# Designing a minibinder for a bacterial VOC domain-containing protein

Target sequence: MAIQIEQIHHVAYRCKDAKQTVEWYQKNLNMNFILAFAEDHVPSTKAFDPYMHLFLDAGNGNVLAFFELPTQPEMGRDENTPKWVQHIALRVKDRDALLEAKAHLEDNGIEVLGVTNHGIFHSIYFFDPNGHRLELTYDDPKSPEKIAMITEEMKHEMLEEWSKTKRAPHHTHFLHAEELDTTKA

Starting binder sequence: SAEEAEARRMQKELFDLGVDYLRAKRAGDEARARELLRRARALLDEYTRRFGEKPPSFVGFLERGLSR

Folding the sequences together gives this model.
Amino acid sequence: MAIQIEQIHHVAYRCKDAKQTVEWYQKNLNMNFILAFAEDHVPSTKAFDPYMHLFLDAGNGNVLAFFELPTQPEMGRDENTPKWVQHIALRVKDRDALLEAKAHLEDNGIEVLGVTNHGIFHSIYFFDPNGHRLELTYDDPKSPEKIAMITEEMKHEMLEEWSKTKRAPHHTHFLHAEELDTTKA
Amino acid sequence: SAEEAEARRMQKELFDLGVDYLRAKRAGDEARARELLRRARALLDEYTRRFGEKPPSFVGFLERGLSR
């Protein structure tokens, strides 16, 4: 009856250079290059608009994809959206995996922010060479129970209060109380 | 304010009791689960008495569990 989504098949972003992007993701995130397509003409419009569409393995059947569009204007960004908002979040197994990834990225000269405690997961943040913000995250060991405490009623009230006030609803404060106490050398 | 800080502390304690309750139920530890519900009920009653309002709706499952 209802639409049933099984998973994110892929998400697609623009990149500045396909080869640079594939090599960067392989080197820094150990992501396998699955395949790529290229055409000189967009099939639907038949217009000359060369593109490469490349696909990287993002784990568990998920795919991170990119387009390079060499004849289009240079990549821009939404100037009205802060740089910390739009990002791609990838899960790693646990805290040890996250810290190992942080060290690996820093050894490669990448500036890494974190670890940040979000309560139900813990994260690091950095940028790829295209300016896309990336997050690696692992689930807090108590996240199943913490999520189960968030009722249908609570999440709808939270959304409704925000819609009316554009301020943090009063009943969310406890979720962030200890978020920053895990930041050590 | 001091009152707002106390309310937040009690809300966090209620939340944490709920998390511990769910973990005890998953582990089959019924005696601990009953104790955690009793403590959660007492804290919920104290919160309501002190602040004149119900805590956030996230405790609704505790209210339904305690009333059954």

Every structure and outcome here is a computed prediction, with no measurement of binding behind it.

## 1. Gln11Glu/Phe61Lys

With Gln11Glu/Phe61Lys, the binder ranks better than the starting design, which cannot be placed reliably on the target. Glu11, in the binder's first helix, now grazes target His173, and Lys61, in its third helix, lightly touches target Ala148 and Thr151. Lysine's flexible chain and charged tip may suit this partly polar spot, but such faint contacts explain little, and neither mutation can take the credit alone. This design becomes the reference.

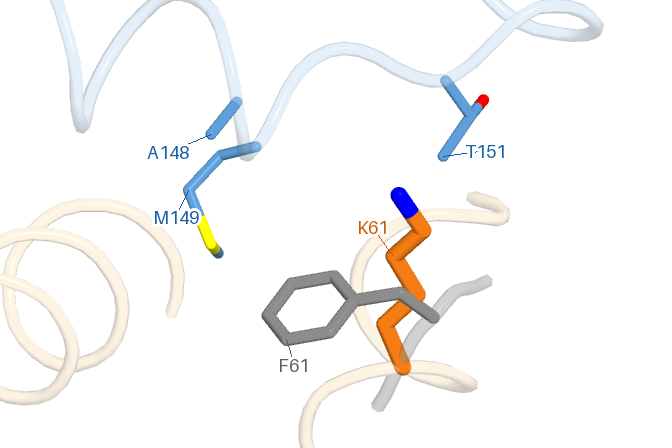
Phe61Lys beside target Ala148, Met149 and Thr151, with the old side chain in gray, the new one in orange and target residues in blue. Throughout, dashed lines are the polar contacts of just the one model drawn; some don't hold up in repeat predictions, and the text doesn't count them.

## 2. Arg8Lys/Phe15Gln

Arg8Lys/Phe15Gln ranks far worse than the reference and is discarded. Both positions lie in helix 1. In the reference, Arg8 rests against target His170 and His173 and hydrogen-bonds to the His173 backbone, while Phe15 nestles among target Lys146, Met149, Phe174 and Leu175. The mutant has no dependable binding mode. Lysine keeps arginine's charge, whereas glutamine puts a polar amide where a ring meets largely hydrophobic neighbors, making position 15 the likelier cause.

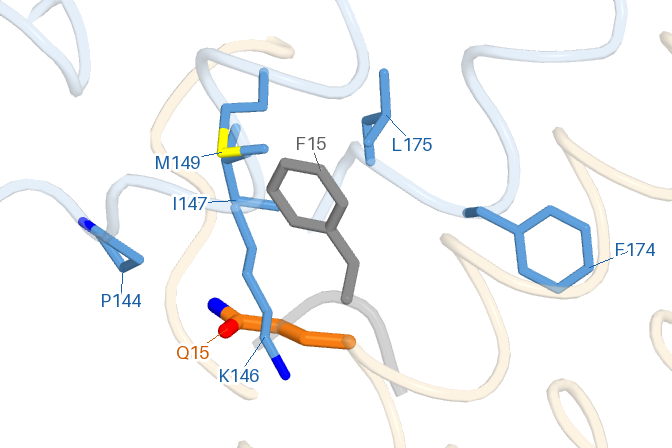
Phe15Gln with target Lys146, Met149, Phe174 and Leu175.

## 3. Gly18Ala/Leu22Trp

The design carrying Gly18Ala/Leu22Trp ranks far worse, so the reference stands. Along helix 1, Gly18 only brushes target Met149, and Leu22 lies against target Glu145 and Met149. Both mutations add bulk near the same methionine, a methyl group in one case and a double ring in the other. Either could disturb the fit, and the mutant's position on the target is uncertain.

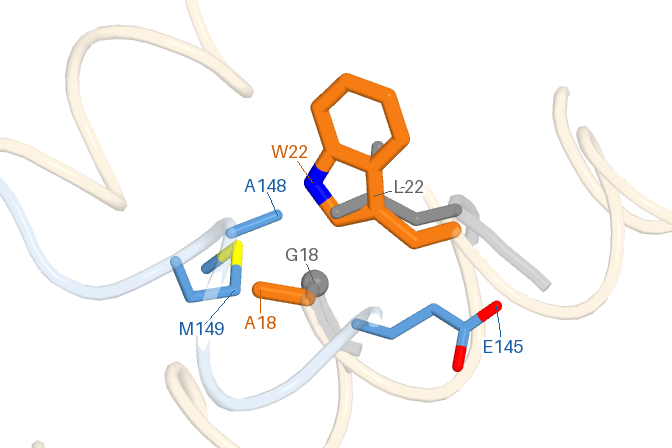
Gly18Ala/Leu22Trp laid onto the reference pose, near target Glu145, Ala148 and Met149.

## 4. Leu22Thr/Arg23Gln

Leu22Thr/Arg23Gln ranks worse and is not kept. Arg23, next to Leu22 in helix 1, lies along target Lys142 and Glu145, forms a salt bridge with that glutamate and hydrogen-bonds to the backbone of target Pro141. No trustworthy pose emerges for the mutant. Threonine is shorter than leucine, more polar and less favorable in a helix, so it may cover target Met149 poorly. Glutamine gives up both the charge and some of the reach of arginine, though its share of the loss is unknown.

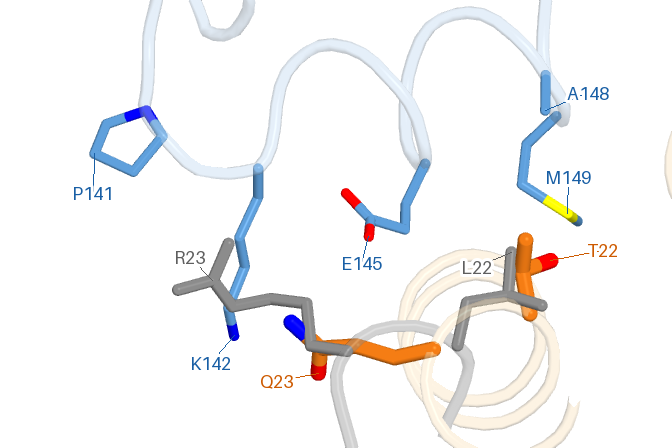
Leu22Thr/Arg23Gln with target Pro141, Lys142, Glu145 and Met149.

## 5. Phe15Thr/Arg23Lys

Combining Phe15Thr with Arg23Lys gives a design that ranks far worse, and the reference is unchanged. The prediction no longer settles on an interface. Threonine is probably too small to replace the ring of Phe15 against target Met149, Phe174 and Leu175. Lysine could in principle still pair with target Glu145, but it lacks arginine's flat end group. Since Phe15 changes too, this says little about lysine itself.

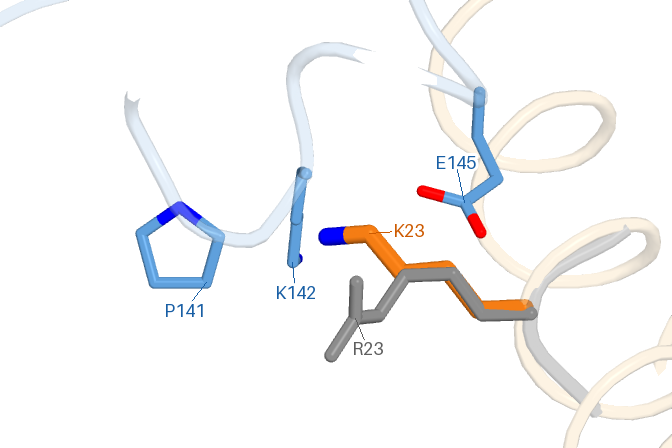
Arg23Lys laid onto the reference pose, beside target Pro141, Lys142 and Glu145.

## 6. Arg23Tyr/Ser67Ala

Arg23Tyr/Ser67Ala ranks far better and takes over as the reference. Tyr23 lies against target Pro141, Lys142 and Glu145, without the salt bridge or backbone hydrogen bond that Arg23 makes. Position 67, in helix 3, has no lasting contact with the target as either serine or alanine.

Contacts also shift along the binder's first helix. Lys12 now meets target His173, Phe15 reaches target Ile150 and Val19 meets target Met149, while Arg8 loses its hold on His173. A plausible reading is that a broad ring suits the proline and the nonpolar stems of the charged target residues, helping the whole helix settle. Alanine may also stabilize helix 3, so tyrosine's contribution is not isolated. A design can evidently improve while giving up a salt bridge.

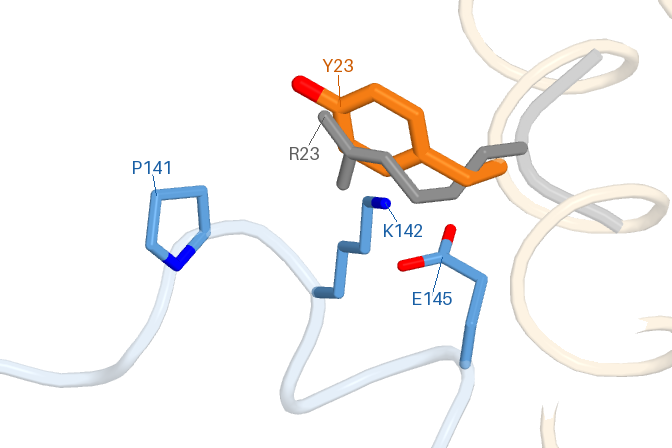
Arg23Tyr with target Pro141, Lys142 and Glu145.

## 7. Phe15His/Arg26Lys

Against the new reference, Phe15His/Arg26Lys ranks far worse and is set aside. Phe15 is surrounded by target Met149, Ile150, Phe174 and Leu175. Arg26, farther along helix 1, supplies a salt bridge to target Glu145 and a hydrogen bond to the backbone of target Pro141. The mutant cannot be positioned with any certainty. Both mutations look conservative, but histidine's ring is smaller and more polar than phenylalanine's, and lysine's single amino group may not span both of arginine's partners.

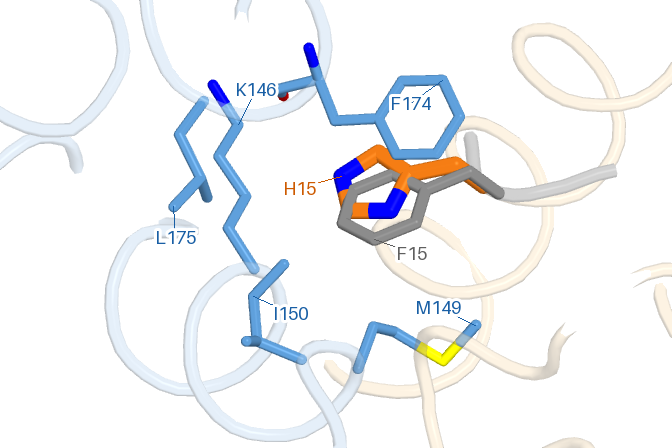
Phe15His laid onto the reference pose, among target Met149, Ile150, Phe174 and Leu175.

## 8. Leu22Met/Lys61Gln

Next comes Leu22Met/Lys61Gln, which ranks far worse and leaves the reference in place. There, Leu22 covers target Glu145 and Met149, while Lys61 touches target Thr151 and hydrogen-bonds to the backbone of target Ala148. The mutant lacks a well-defined pose. Methionine is hydrophobic but more flexible than leucine and differently shaped. Glutamine can donate a hydrogen bond but is shorter than lysine and uncharged. Shape and reach may therefore matter even when the general chemistry is similar.

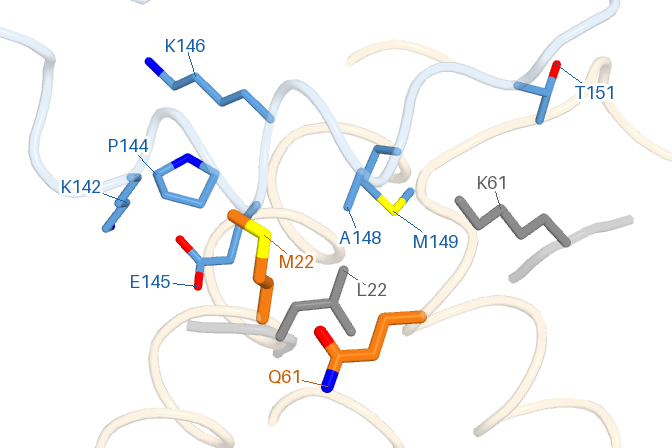
Leu22Met/Lys61Gln laid onto the reference pose, near target Glu145, Ala148, Met149 and Thr151.

## 9. Val19Pro/Lys61Val

Val19Pro/Lys61Val also ranks far worse and is dropped. Val19 sits at the heart of the helix 1 interface, touching target Lys142, Glu145, Lys146 and Met149. Proline has no backbone amide hydrogen and tends to kink a helix, which could displace the neighboring binder residues too. At position 61, valine's side chain cannot hydrogen-bond to target Ala148. Either change could explain why no convincing complex is predicted.

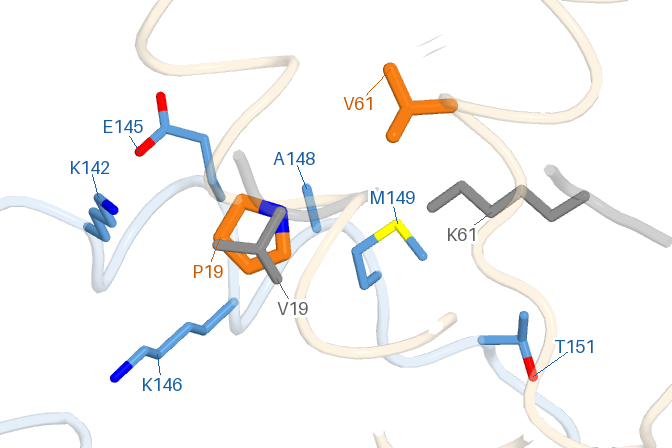
Val19Pro/Lys61Val laid onto the reference pose, with target Lys142, Glu145, Lys146, Ala148, Met149 and Thr151.

## 10. Lys12Met/Phe15Pro

With Lys12Met/Phe15Pro, the design ranks far worse than the reference, which is retained. Lys12, about a helical turn from Phe15, leans on target His173 and Phe174. Methionine keeps a long chain there but removes the charge. Proline is the more drastic change, since it both takes the ring out of the target's hydrophobic patch and is likely to distort helix 1. The mutant's placement is unresolved, and methionine cannot be judged separately.

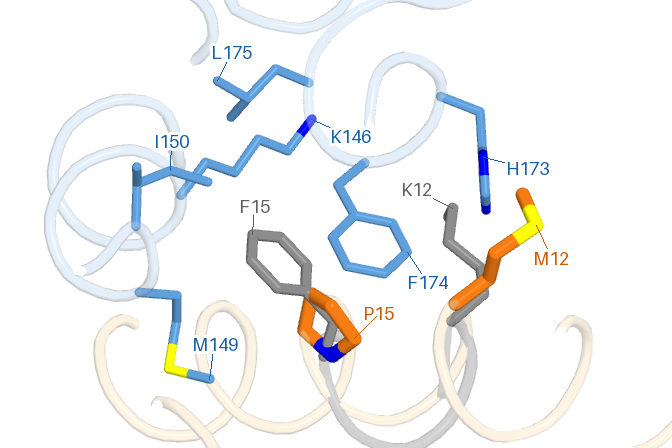
Lys12Met/Phe15Pro laid onto the reference pose, with target Met149, Ile150, His173, Phe174 and Leu175.

## 11. Arg8Glu/Phe15Ile

The pair Arg8Glu/Phe15Ile ranks far worse and is not carried forward. In the reference, Arg8 touches only His170 on the target, and glutamate reverses the charge at this edge of the interface. Isoleucine keeps position 15 hydrophobic, yet the binder still finds no reliable seat. This suggests that the patch around target Met149 and Phe174 needs phenylalanine's size and flat shape as well as its hydrophobicity, although the charge reversal may contribute.

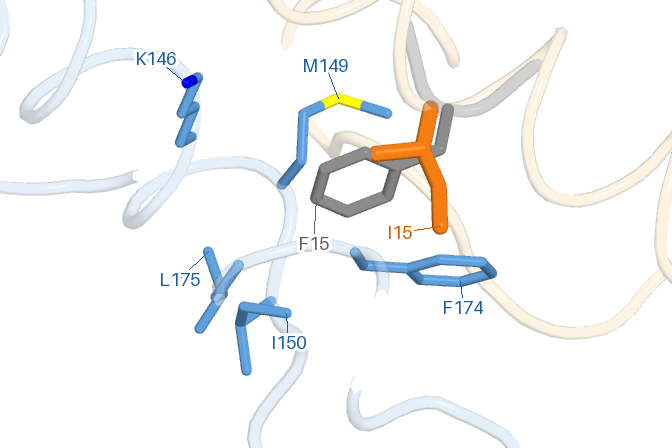
Phe15Ile laid onto the reference pose, among target Met149, Ile150, Phe174 and Leu175.

## 12. Ser57Trp/Phe58Met

In helix 3, Ser57Trp/Phe58Met ranks far worse, and the reference holds. Ser57 hydrogen-bonds to target Thr151 and sits close against it and target Glu153. Phe58 contacts target Met154 and Phe174. Tryptophan probably crowds a site suited to a small hydroxyl group, while methionine replaces a rigid ring with a flexible chain beside the target's phenylalanine. The prediction offers no firm arrangement for the mutant.

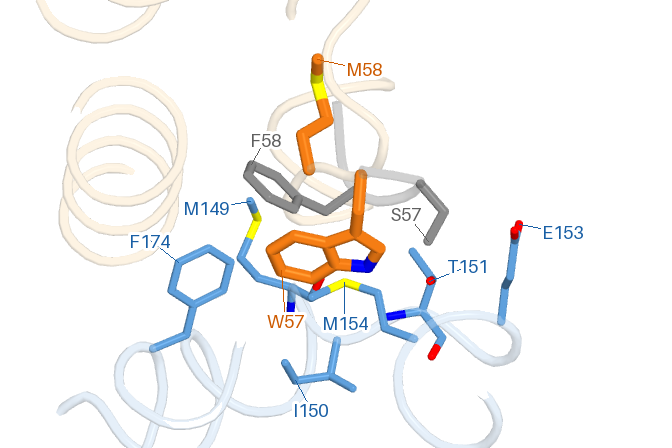
Ser57Trp/Phe58Met laid onto the reference pose, with target Thr151, Glu153, Met154 and Phe174.

## 13. Val19Asn/Leu22His/Phe58Tyr

The triple mutant Val19Asn/Leu22His/Phe58Tyr ranks far worse and is discarded. In the reference, Val19 and Leu22 both cover target Met149 and Glu145, and Phe58 adjoins target Met154 and Phe174. Each mutation adds a polar group to a largely nonpolar contact: an amide, an imidazole or a hydroxyl. Burying such groups without hydrogen-bond partners is costly, which may be why the modelled interface becomes unreliable.

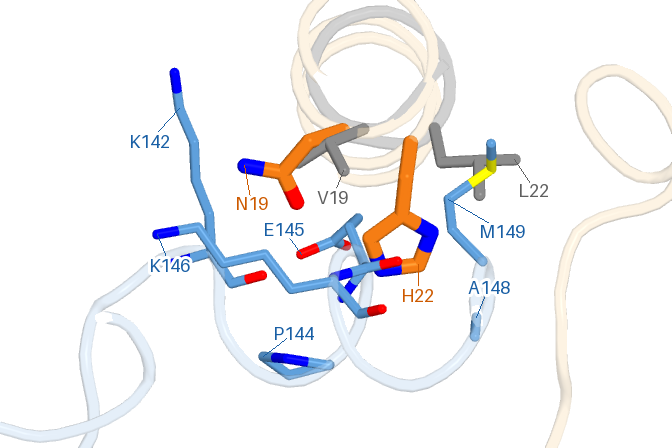
Val19Asn/Leu22His laid onto the reference pose, with target Lys142, Glu145, Lys146 and Met149.

## 14. Arg8Tyr/Lys25Gln/Gly60Ser

Arg8Tyr/Lys25Gln/Gly60Ser ranks better and becomes the reference. Tyr8 keeps arginine's contact with target His170, now placing one aromatic ring against another. Position 25, in helix 1, makes no consistent target contact before or after. In helix 3, Ser60 just reaches target Thr151, where glycine has no regular partner, and neighboring Lys61 gains close contact with target Ala148 and Met149. Serine may steady the helix, as it is less flexible than glycine, and tyrosine may suit the histidine, but the three effects cannot be separated.

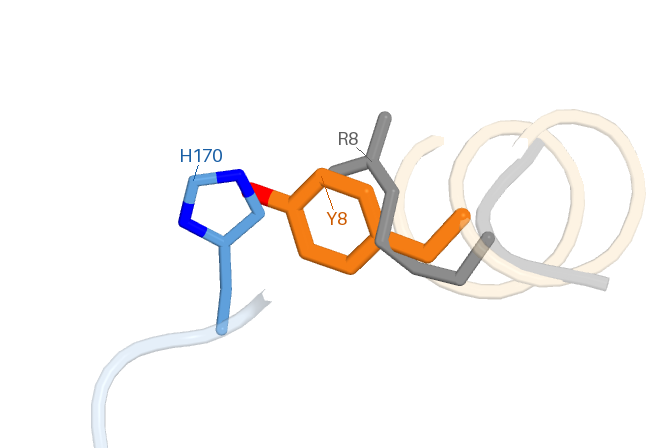
Arg8Tyr beside target His170.

## 15. Glu11Phe/Lys12Tyr/Lys61Leu

Glu11Phe/Lys12Tyr/Lys61Leu ranks far worse, so the reference remains. Glu11 lies against target Phe174, and Lys12 against target His173 and Phe174. Lys61 runs alongside target Ala148, Met149 and Thr151, hydrogen-bonding to the Ala148 backbone. The mutant has no secure pose. Two adjacent rings may crowd the surface near Phe174, and leucine's side chain cannot make lysine's hydrogen bond. Adding hydrophobic residues beside a hydrophobic patch does not by itself improve a design.

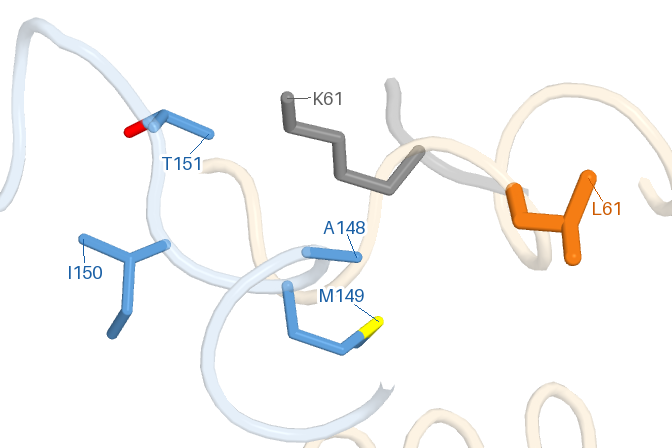
Lys61Leu laid onto the reference pose, near target Ala148, Met149, Ile150 and Thr151.

## What this target wants from a binder

The best design overall is design 14, which carries Arg8Tyr/Gln11Glu/Arg23Tyr/Lys25Gln/Gly60Ser/Phe61Lys/Ser67Ala. It ranks far better than the start, and its interface is predicted with confidence.

Final binder sequence: SAEEAEAYRMEKELFDLGVDYLYAQRAGDEARARELLRRARALLDEYTRRFGEKPPSFVSKLERGLAR

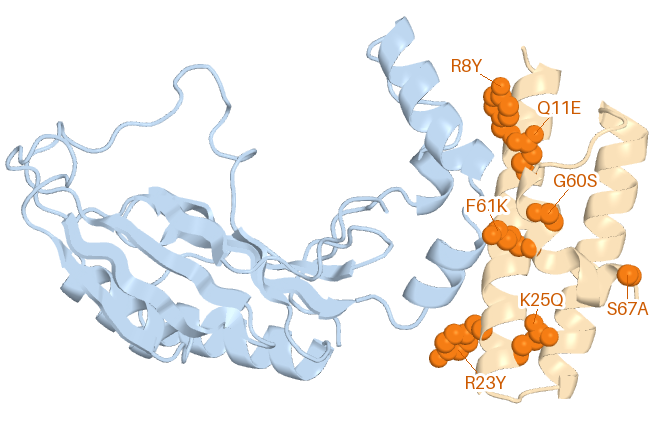
The final complex, with the target in pale blue, the binder in pale orange and side chains that differ from the start as orange spheres.

The predictions favor a hydrophobic center built from binder helices 1 and 3. Phe15 meets target Met149, Ile150, Met154, Phe174 and Leu175, and Phe58 shares part of that patch. Val19 and Leu22 add compact, branched side chains over target Met149 and Glu145. Every design that replaces one of these binder residues ranks worse, though always with another mutation present.

Around that center, the predictions favor tyrosine at binder position 23, against target Lys142 and Glu145, and accommodate another at position 8, against target His170. The long chains of binder Glu11 and Lys12 border target Phe174. Polar side chains secure the rim: binder Asp20 forms a salt bridge with target Lys142, Arg26 engages target Glu145 and the Pro141 backbone, the small Ser57 hydrogen-bonds to target Thr151, and Lys61 reaches the backbone of target Ala148.

The predictions disfavor polar or reshaped side chains in the center, proline within helix 1, bulky rings at binder positions 22 and 57, and shorter substitutes for Lys61. Because all mutations come in combination, these are inferences about the interface as a whole, and any gain in affinity is only predicted.